Q: Which surface of the target, transcription elongation factor GreAB from a Syntrophomonadaceae bacterium, does this nanobody cover?

Target: MGKTKLSFPVLEKLQTHLACIEEEKCQLMDRIFPHISQERADFENELENYVDQLSRFIKSAKKSETQVDSVPFVVIGSEVTVLDLKRKKPLTFKLVGPCDDSKSGCISCMSPVGRSLVLRKVDEAVSVEVPAGLFQYRVQAINM

Starting nanobody: EVQLVESGGGLVQAGGSLRLSCVASGITIGRLFLAWYRQPPGNERDWVATIYYDDTDYADSVKGRFTVSRDNAKNTLYLQMNSLEPEDTATYYCWDLFLDIWGQGTLVTVSS

This is the structural model for those sequences.
Amino acid sequence: MGKTKLSFPVLEKLQTHLACIEEEKCQLMDRIFPHISQERADFENELENYVDQLSRFIKSAKKSETQVDSVPFVVIGSEVTVLDLKRKKPLTFKLVGPCDDSKSGCISCMSPVGRSLVLRKVDEAVSVEVPAGLFQYRVQAINM
Amino acid sequence: EVQLVESGGGLVQAGGSLRLSCVASGITIGRLFLAWYRQPPGNERDWVATIYYDDTDYADSVKGRFTVSRDNAKNTLYLQMNSLEPEDTATYYCWDLFLDIWGQGTLVTVSS
Repeated sequence: MGKTKLSFPVLEKLQTHLACIEEEKCQLMDRIFPHISQERADFENELENYVDQLSRFIKSAKKSETQVDSVPFVVIGSEVTVLDLKRKKPLTFKLVGPCDDSKSGCISCMSPVGRSLVLRKVDEAVSVEVPAGLFQYRVQAINM
Repeated sequence: EVQLVESGGGLVQAGGSLRLSCVASGITIGRLFLAWYRQPPGNERDWVATIYYDDTDYADSVKGRFTVSRDNAKNTLYLQMNSLEPEDTATYYCWDLFLDIWGQGTLVTVSS
């Protein structure tokens, strides 16, 4: 994998985001999954994998004065465009985490759809089952 | 901060009607995937109805009796409940799929 060039502001944003997650990991786990369970263990593994992949990406990224902000997978804090496969309509969200304020146009990384999108790459499809039905999206673009 | 606040619950006789409201603040509901859920006393939350753009869907137990709608000017989601049965007794919640946020709930009691 060739090195991705990132601007200094984006690299700093990613480093700050990673530090926030690492600092608050235990509190986050206890808030969402207060009891020992398989669901808690699965979420912890997902979070560790996210931290690991993001950390490796940051370490491999080349610092650039030019504005080249190509991110290979969905990260928390990115703007994601998906195609709603049932309705054939694009949707654009800002993916937010526990350290971010939620507002119109955002999707929570803890929501069923947001969780399914984390670490997905352009052209990957996700399926989300909730009691209301099956929702299918394909990632079209990821912007920082 | 984004909040969802339900209202309109109360005591009603079987066969009666109620309309519940869910007022959103800090977010515009016209783009949201919004749902009504209910939690009968001592039971888990059950899905009731969903609205996403102009698409609506309903649980089999409420089809033909309940109607979900929204008023974008008032930033409000509605649940019209007709032909109520004692089994409809529950705390009713509105929920947003994308933000995974819940309202505080409004209690509906249907007496026989």

A: It covers strands, loops and part of a helix. Numbering sequentially along each chain, the binder's CDR3 lies against target Phe93, Ile107 and Ser111 to Val113, while CDR2 reaches Arg87 and Ala132. Structures and outcomes here are computed, not measured, with each swap judged by comparing predicted interfaces. The best design so far serves as the parent.

Q: What does swapping the binder's aspartate 100 to proline do?

A: Predicted affinity falls sharply. Asp100 in CDR3 rests against target Ser111, whereas the variant has no reliable pose. Proline's rigid backbone may distort the loop.

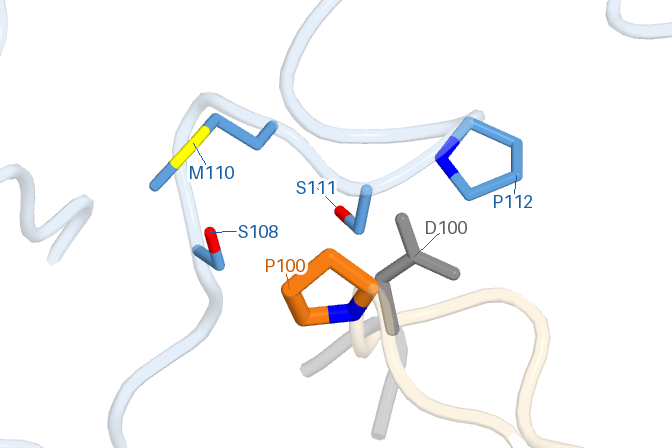
Aspartate 100 to proline near target Ser111, with the old side chain gray, the new orange and target residues blue. Throughout, dashed lines are the polar contacts of just the one model drawn; only those that persist from model to model count as bonds in the text.

Q: And tyrosine 53 to phenylalanine, leucine 97 to isoleucine and phenylalanine 98 to aspartate?

A: The variant ranks far worse and cannot be placed confidently. In the parent, Tyr53 meets target Leu91, Leu97 meets Pro112, Val113 and Val130, and Phe98 meets Phe93, Ile107 and Val113. A charge in that greasy patch is a plausible culprit, though not isolated.

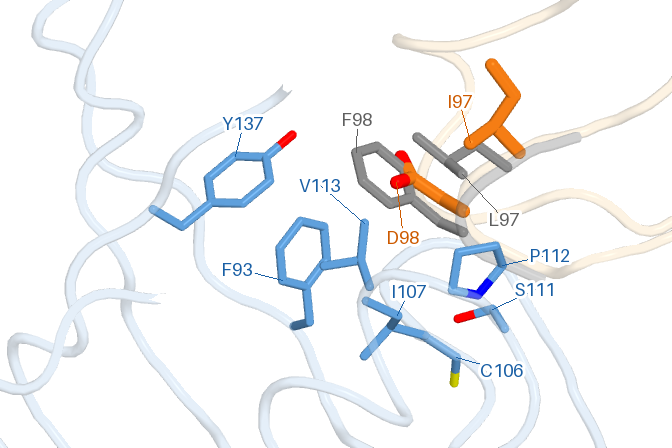
Phenylalanine 98 to aspartate and leucine 97 to isoleucine, overlaid on the parent's pose near target Phe93, Ile107 and Pro112.

Q: Isoleucine 27 to tyrosine, with tryptophan 95 to leucine?

A: Binding becomes much less likely, by the model. Ile27 in CDR1 sits against target Ser104, and Trp95 in CDR3 grazes Pro112. The variant's placement is uncertain, and either size change could be responsible.

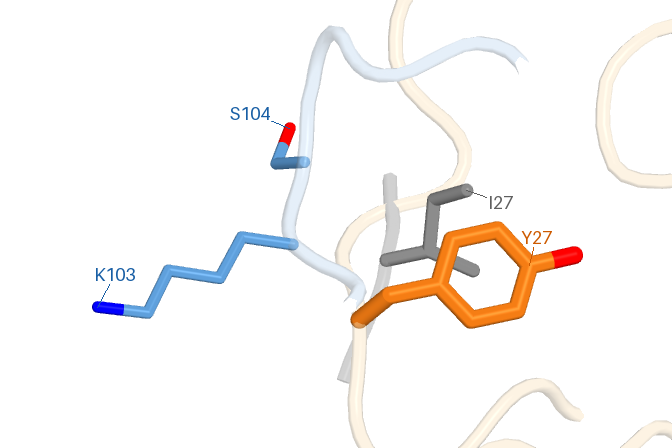
Isoleucine 27 to tyrosine beside target Lys103 and Ser104.

Q: What about arginine 31 to leucine in CDR1?

A: It ranks lower, with no dependable pose. Arg31 has no lasting target contact in the parent, so the contacts don't explain this.

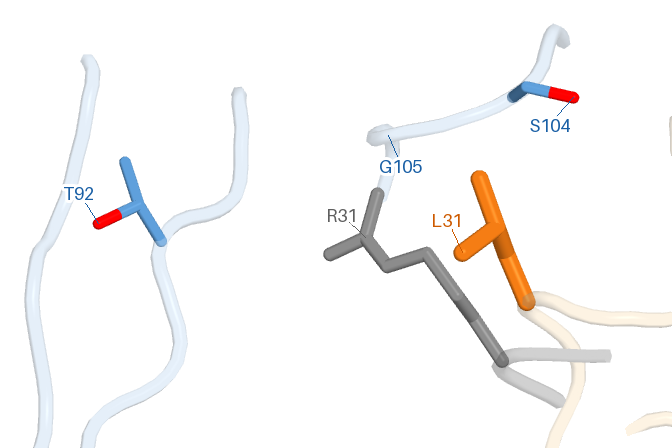
Arginine 31 to leucine near target Thr92 and Ser104.

Q: Threonine 28 to glutamine, phenylalanine 33 to isoleucine and aspartate 55 to tyrosine?

A: Together they are predicted to be strongly deleterious, and no clear pose emerges. Thr28 and Phe33 only brush target Ser104 and Ala132, but Asp55 in CDR2 forms a salt bridge with Arg87. Removing that charge may contribute.

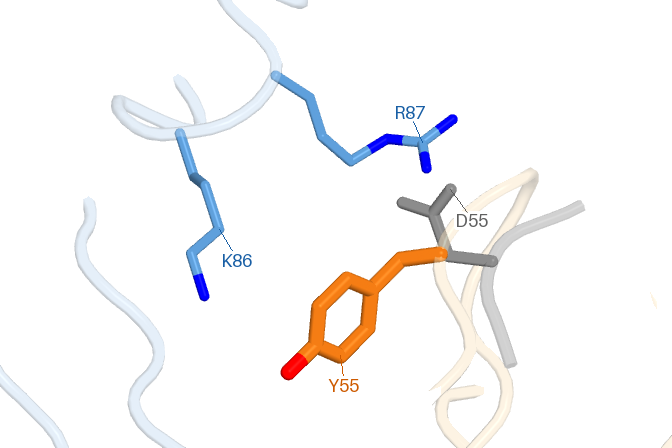
Aspartate 55 to tyrosine beside target Lys86 and Arg87.

Q: How does leucine 97 to valine fare?

A: Predicted affinity falls. Leucine lies against target Pro112, Val113 and Val130, while valine merely skims Ser111 and Pro112. The shorter side chain seems unable to fill this hydrophobic spot, and the variant loses out despite a new hydrogen bond from binder Tyr52 to target Tyr137.

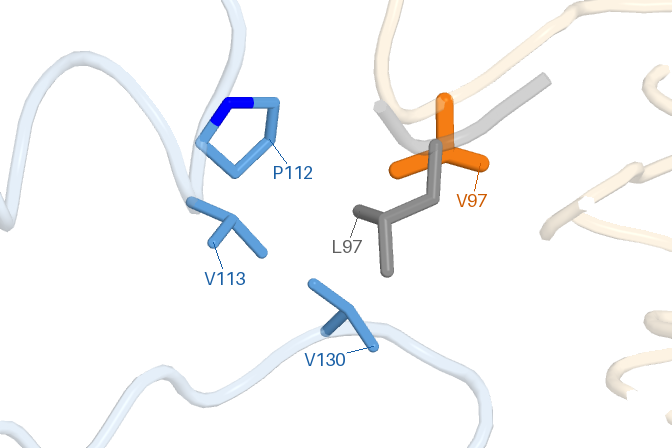
Leucine 97 to valine near target Pro112, Val113 and Val130.

Q: And leucine 97 to serine?

A: That ranks far lower, without a trustworthy pose. Serine is both short and polar, so it probably gives up still more of leucine's hydrophobic contact.

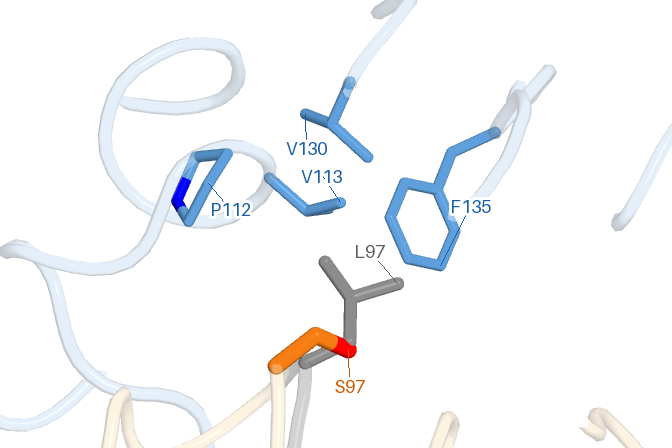
Leucine 97 to serine near target Pro112, Val113 and Phe135.

Q: Tyrosine 52 to leucine, with leucine 99 to phenylalanine?

A: Predicted affinity drops steeply, and the pose becomes uncertain. The parent's Tyr52 leans on target Arg87, and Leu99 fits against Ser102, Cys106 and Ile107. A ring at 99 might crowd that site, but the swaps cannot be separated.

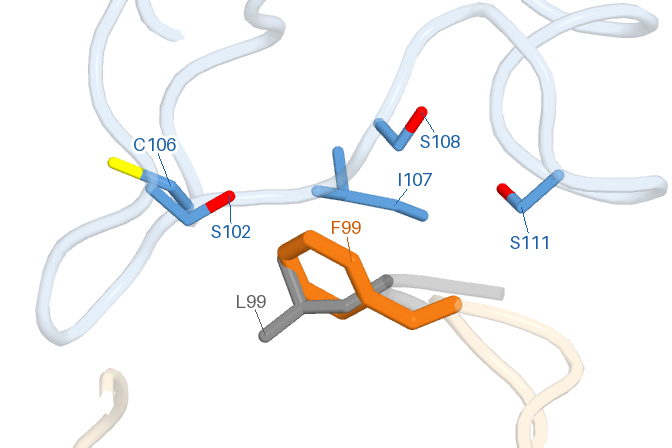
Leucine 99 to phenylalanine near target Ser102, Cys106 and Ile107.

Q: Aspartate 55 to glycine, with tryptophan 95 to phenylalanine?

A: This pair ranks much worse, with no settled placement. Glycine cannot keep the salt bridge to target Arg87, and phenylalanine shrinks the ring that grazes Pro112. Either could matter.

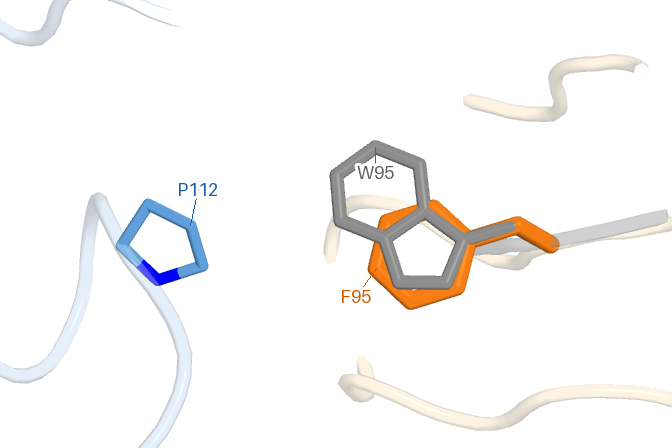
Tryptophan 95 to phenylalanine, overlaid on the parent's pose near target Pro112.

Q: What happens with phenylalanine 98 to tyrosine?

A: Predicted affinity rises, and this becomes the parent. The ring stays against target Phe93 and Ile107, though no longer Val113, and its backbone still hydrogen-bonds to Ser108 and Ser111. The added hydroxyl bonds to Tyr137, which plausibly helps. Elsewhere, binder Leu97 gains target Phe135, while Thr50 loses contact with Ala132.

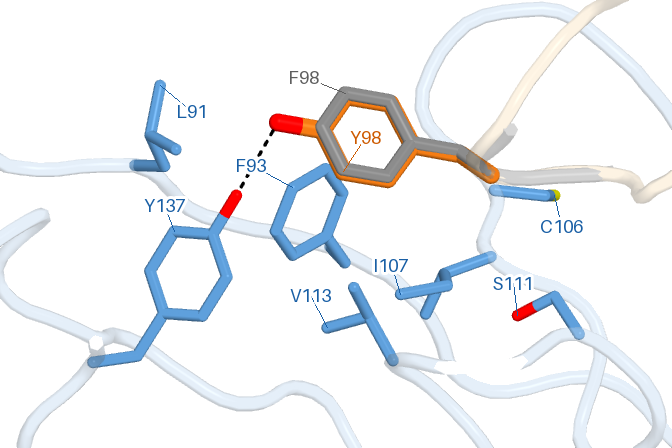
Phenylalanine 98 to tyrosine among target Phe93, Ile107 and Tyr137.

Q: Threonine 28 to aspartate, phenylalanine 33 to valine and aspartate 100 to asparagine?

A: The variant ranks higher and is the new parent. Position 28 loses its faint touch on target Ser104. Phe33 by now meets Ala132 and Phe135, and valine keeps only Phe135. Asn100 rests on Ser111 as aspartate does. These contacts don't explain the gain.

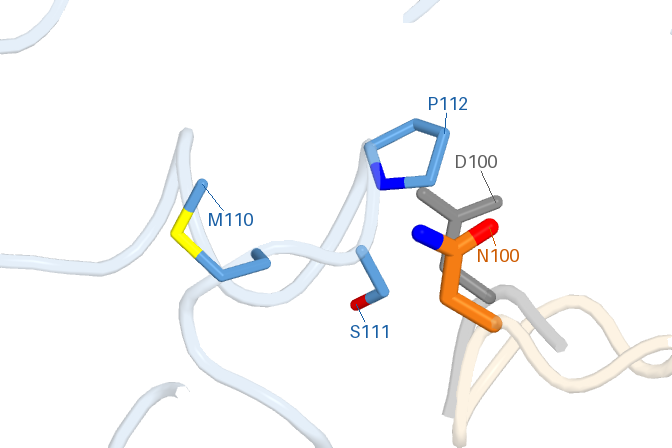
Aspartate 100 to asparagine near target Met110 and Ser111.

Q: Isoleucine 101 to leucine in CDR3?

A: The swap is predicted to be neutral, so the parent stays. Isoleucine just brushes target Ser102 and leucine makes no lasting contact, suggesting a peripheral position.

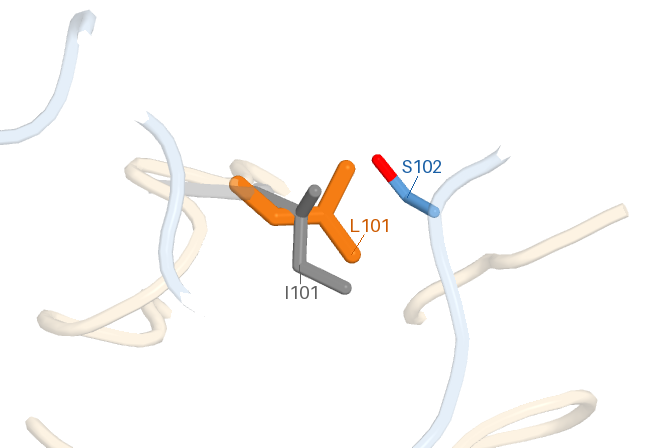
Isoleucine 101 to leucine near target Ser102.

Q: Isoleucine 27 to glutamine, threonine 50 to leucine and leucine 99 to valine?

A: By the model, this is far less likely to bind. Gln27 still meets target Ser104. Leu50 touches Ala132 and Phe135 but lacks the hydrogen bond that this parent's Thr50 makes to the Ala132 backbone. Val99 keeps Ser102 but loses Cys106, and binder Glu1 comes close to the like-charged target Asp101. Any of these changes could hurt.

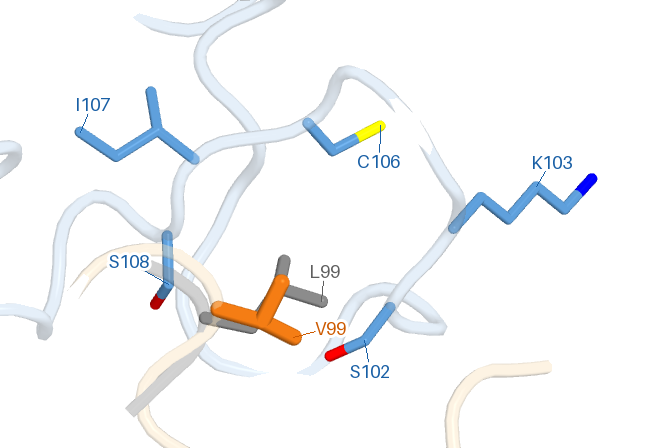
Leucine 99 to valine near target Ser102 and Cys106.

Q: Threonine 56 to isoleucine, tyrosine 98 to phenylalanine and asparagine 100 to aspartate?

A: It ranks about level, leaving the parent in place. Position 56 stays clear of the target, and 100 stays on Ser111. Phe98 keeps the ring and backbone contacts but loses the bond to target Tyr137. Binder Tyr52 picks up that partner, perhaps compensating.

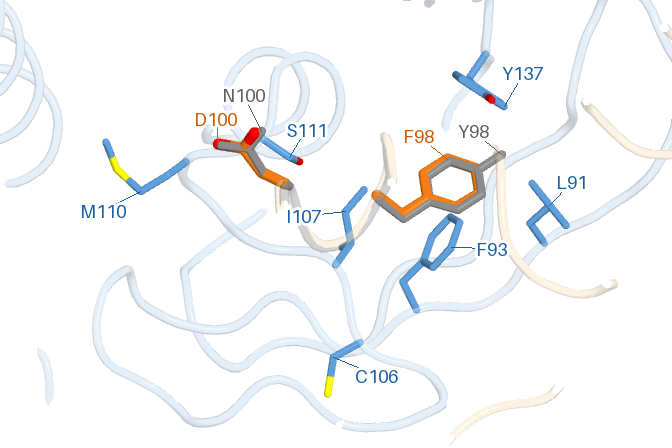
Tyrosine 98 to phenylalanine and asparagine 100 to aspartate near target Phe93, Ser111 and Tyr137.

Q: Valine 33 to threonine and alanine 35 to valine, both in CDR1?

A: The variant ranks far lower. Thr33 still meets target Phe135, Val35 presses on Ala132 where alanine only grazes it, and binder Asn100 gains target Met110. However, binder Thr50 loses its bond to the Ala132 backbone. Extra bulk may displace that loop, or a hydroxyl may suit Phe135 poorly.

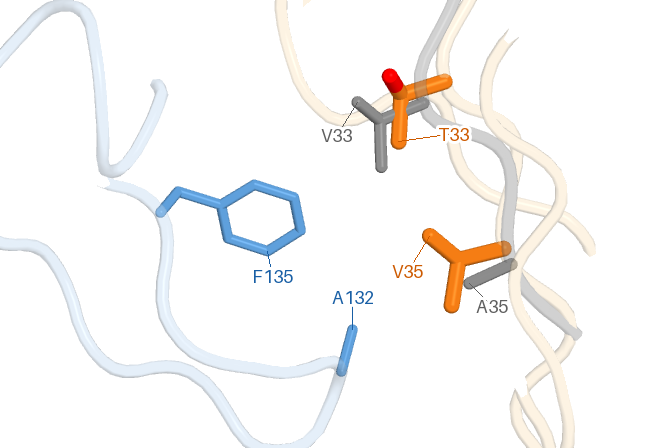
Valine 33 to threonine and alanine 35 to valine beside target Ala132 and Phe135.

Q: Glycine 30 to asparagine, with leucine 32 to glutamate?

A: These are predicted to be beneficial and are carried forward. Neither CDR1 position holds a target contact before or after, so the effect is probably indirect. Binder Asp55 gains a salt bridge to target Lys86, and Asn100 reaches Met110.

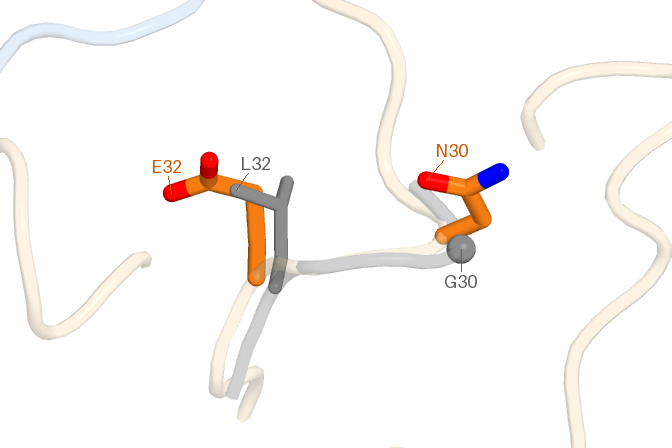
Glycine 30 to asparagine and leucine 32 to glutamate, with no target residue close enough to draw.

Q: Aspartate 28 to lysine, tyrosine 53 to glutamate and tyrosine 98 to threonine?

A: Predicted affinity falls heavily, and the pose is unresolved. In this parent, Asp28 bonds through its backbone to target Ser104, and Tyr53 lies against Arg87. Threonine at 98 cannot replace the ring on Phe93 and Ile107, a likely but unisolated cause.

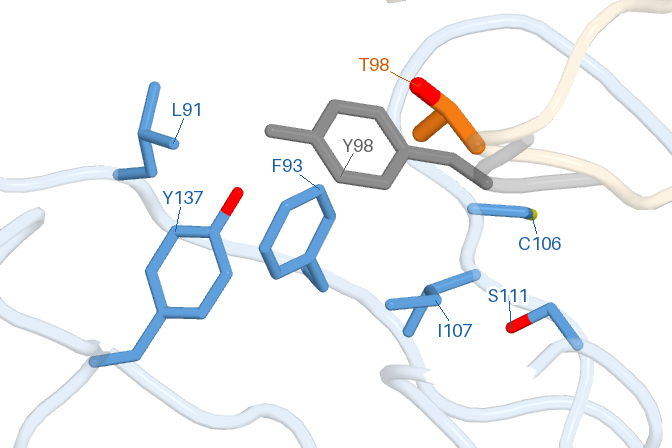
Tyrosine 98 to threonine, overlaid on the parent's pose near target Phe93, Ile107 and Tyr137.

Q: Tyrosine 52 to asparagine?

A: Predicted affinity hardly moves, and the parent is kept. Tyr52 hydrogen-bonds to target Asp84 and Arg87, whereas asparagine only skims Arg87 and Phe135. Binder Asp55 also loses its bridge to Arg87. These contacts appear dispensable here.

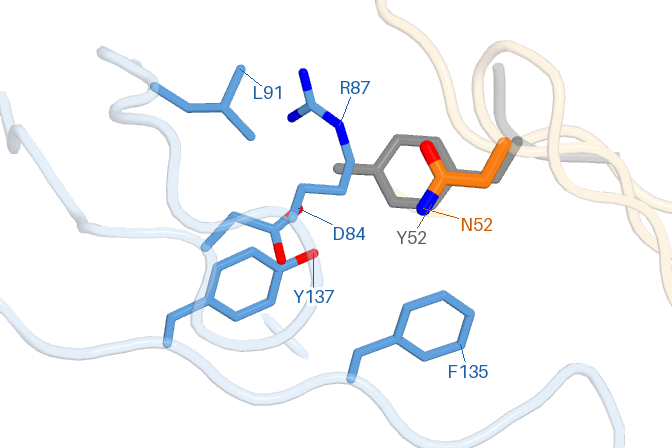
Tyrosine 52 to asparagine near target Asp84, Arg87 and Phe135.

Q: Which design comes out best?

A: The one carrying Asp28, Asn30, Glu32, Val33, Tyr98 and Asn100. It ranks far better than the start, with a confidently predicted interface.

Final nanobody: EVQLVESGGGLVQAGGSLRLSCVASGIDINREVLAWYRQPPGNERDWVATIYYDDTDYADSVKGRFTVSRDNAKNTLYLQMNSLEPEDTATYYCWDLYLNIWGQGTLVTVSS

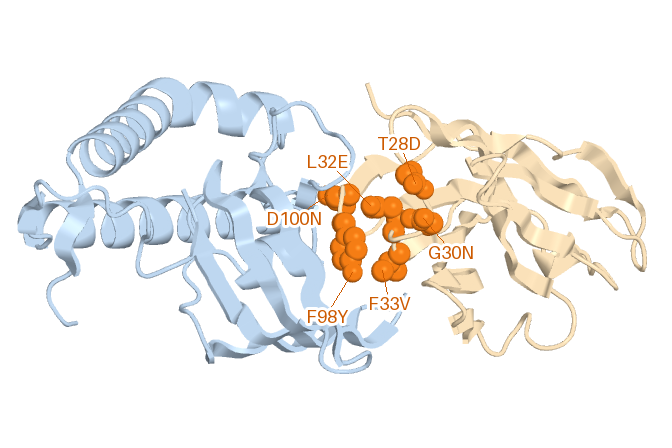
The final complex, with the target pale blue, the binder pale orange and changed side chains as orange spheres.

Q: What does this target want from a binder?

A: The predictions favor a hydrophobic CDR3 center. Leu97 needs its reach toward target Pro112 and Phe135. Position 98 suits an aromatic ring on Phe93 and Ile107, with backbone bonds to Ser108 and Ser111, and tyrosine adds a bond to Tyr137. Position 100 accepts asparagine or aspartate.

With less certainty, because their swaps come in groups, the predictions favor binder Leu99 against target Cys106, Thr50 bonded to Ala132, Val33 against Phe135, and an acidic residue at 55 facing Lys86 and Arg87. Positions 52 and 101 tolerate some change.

They argue against short or polar residues at 97, proline at 100, leucine at 31 and, more tentatively, losing the ring at 98 or adding bulk at 35.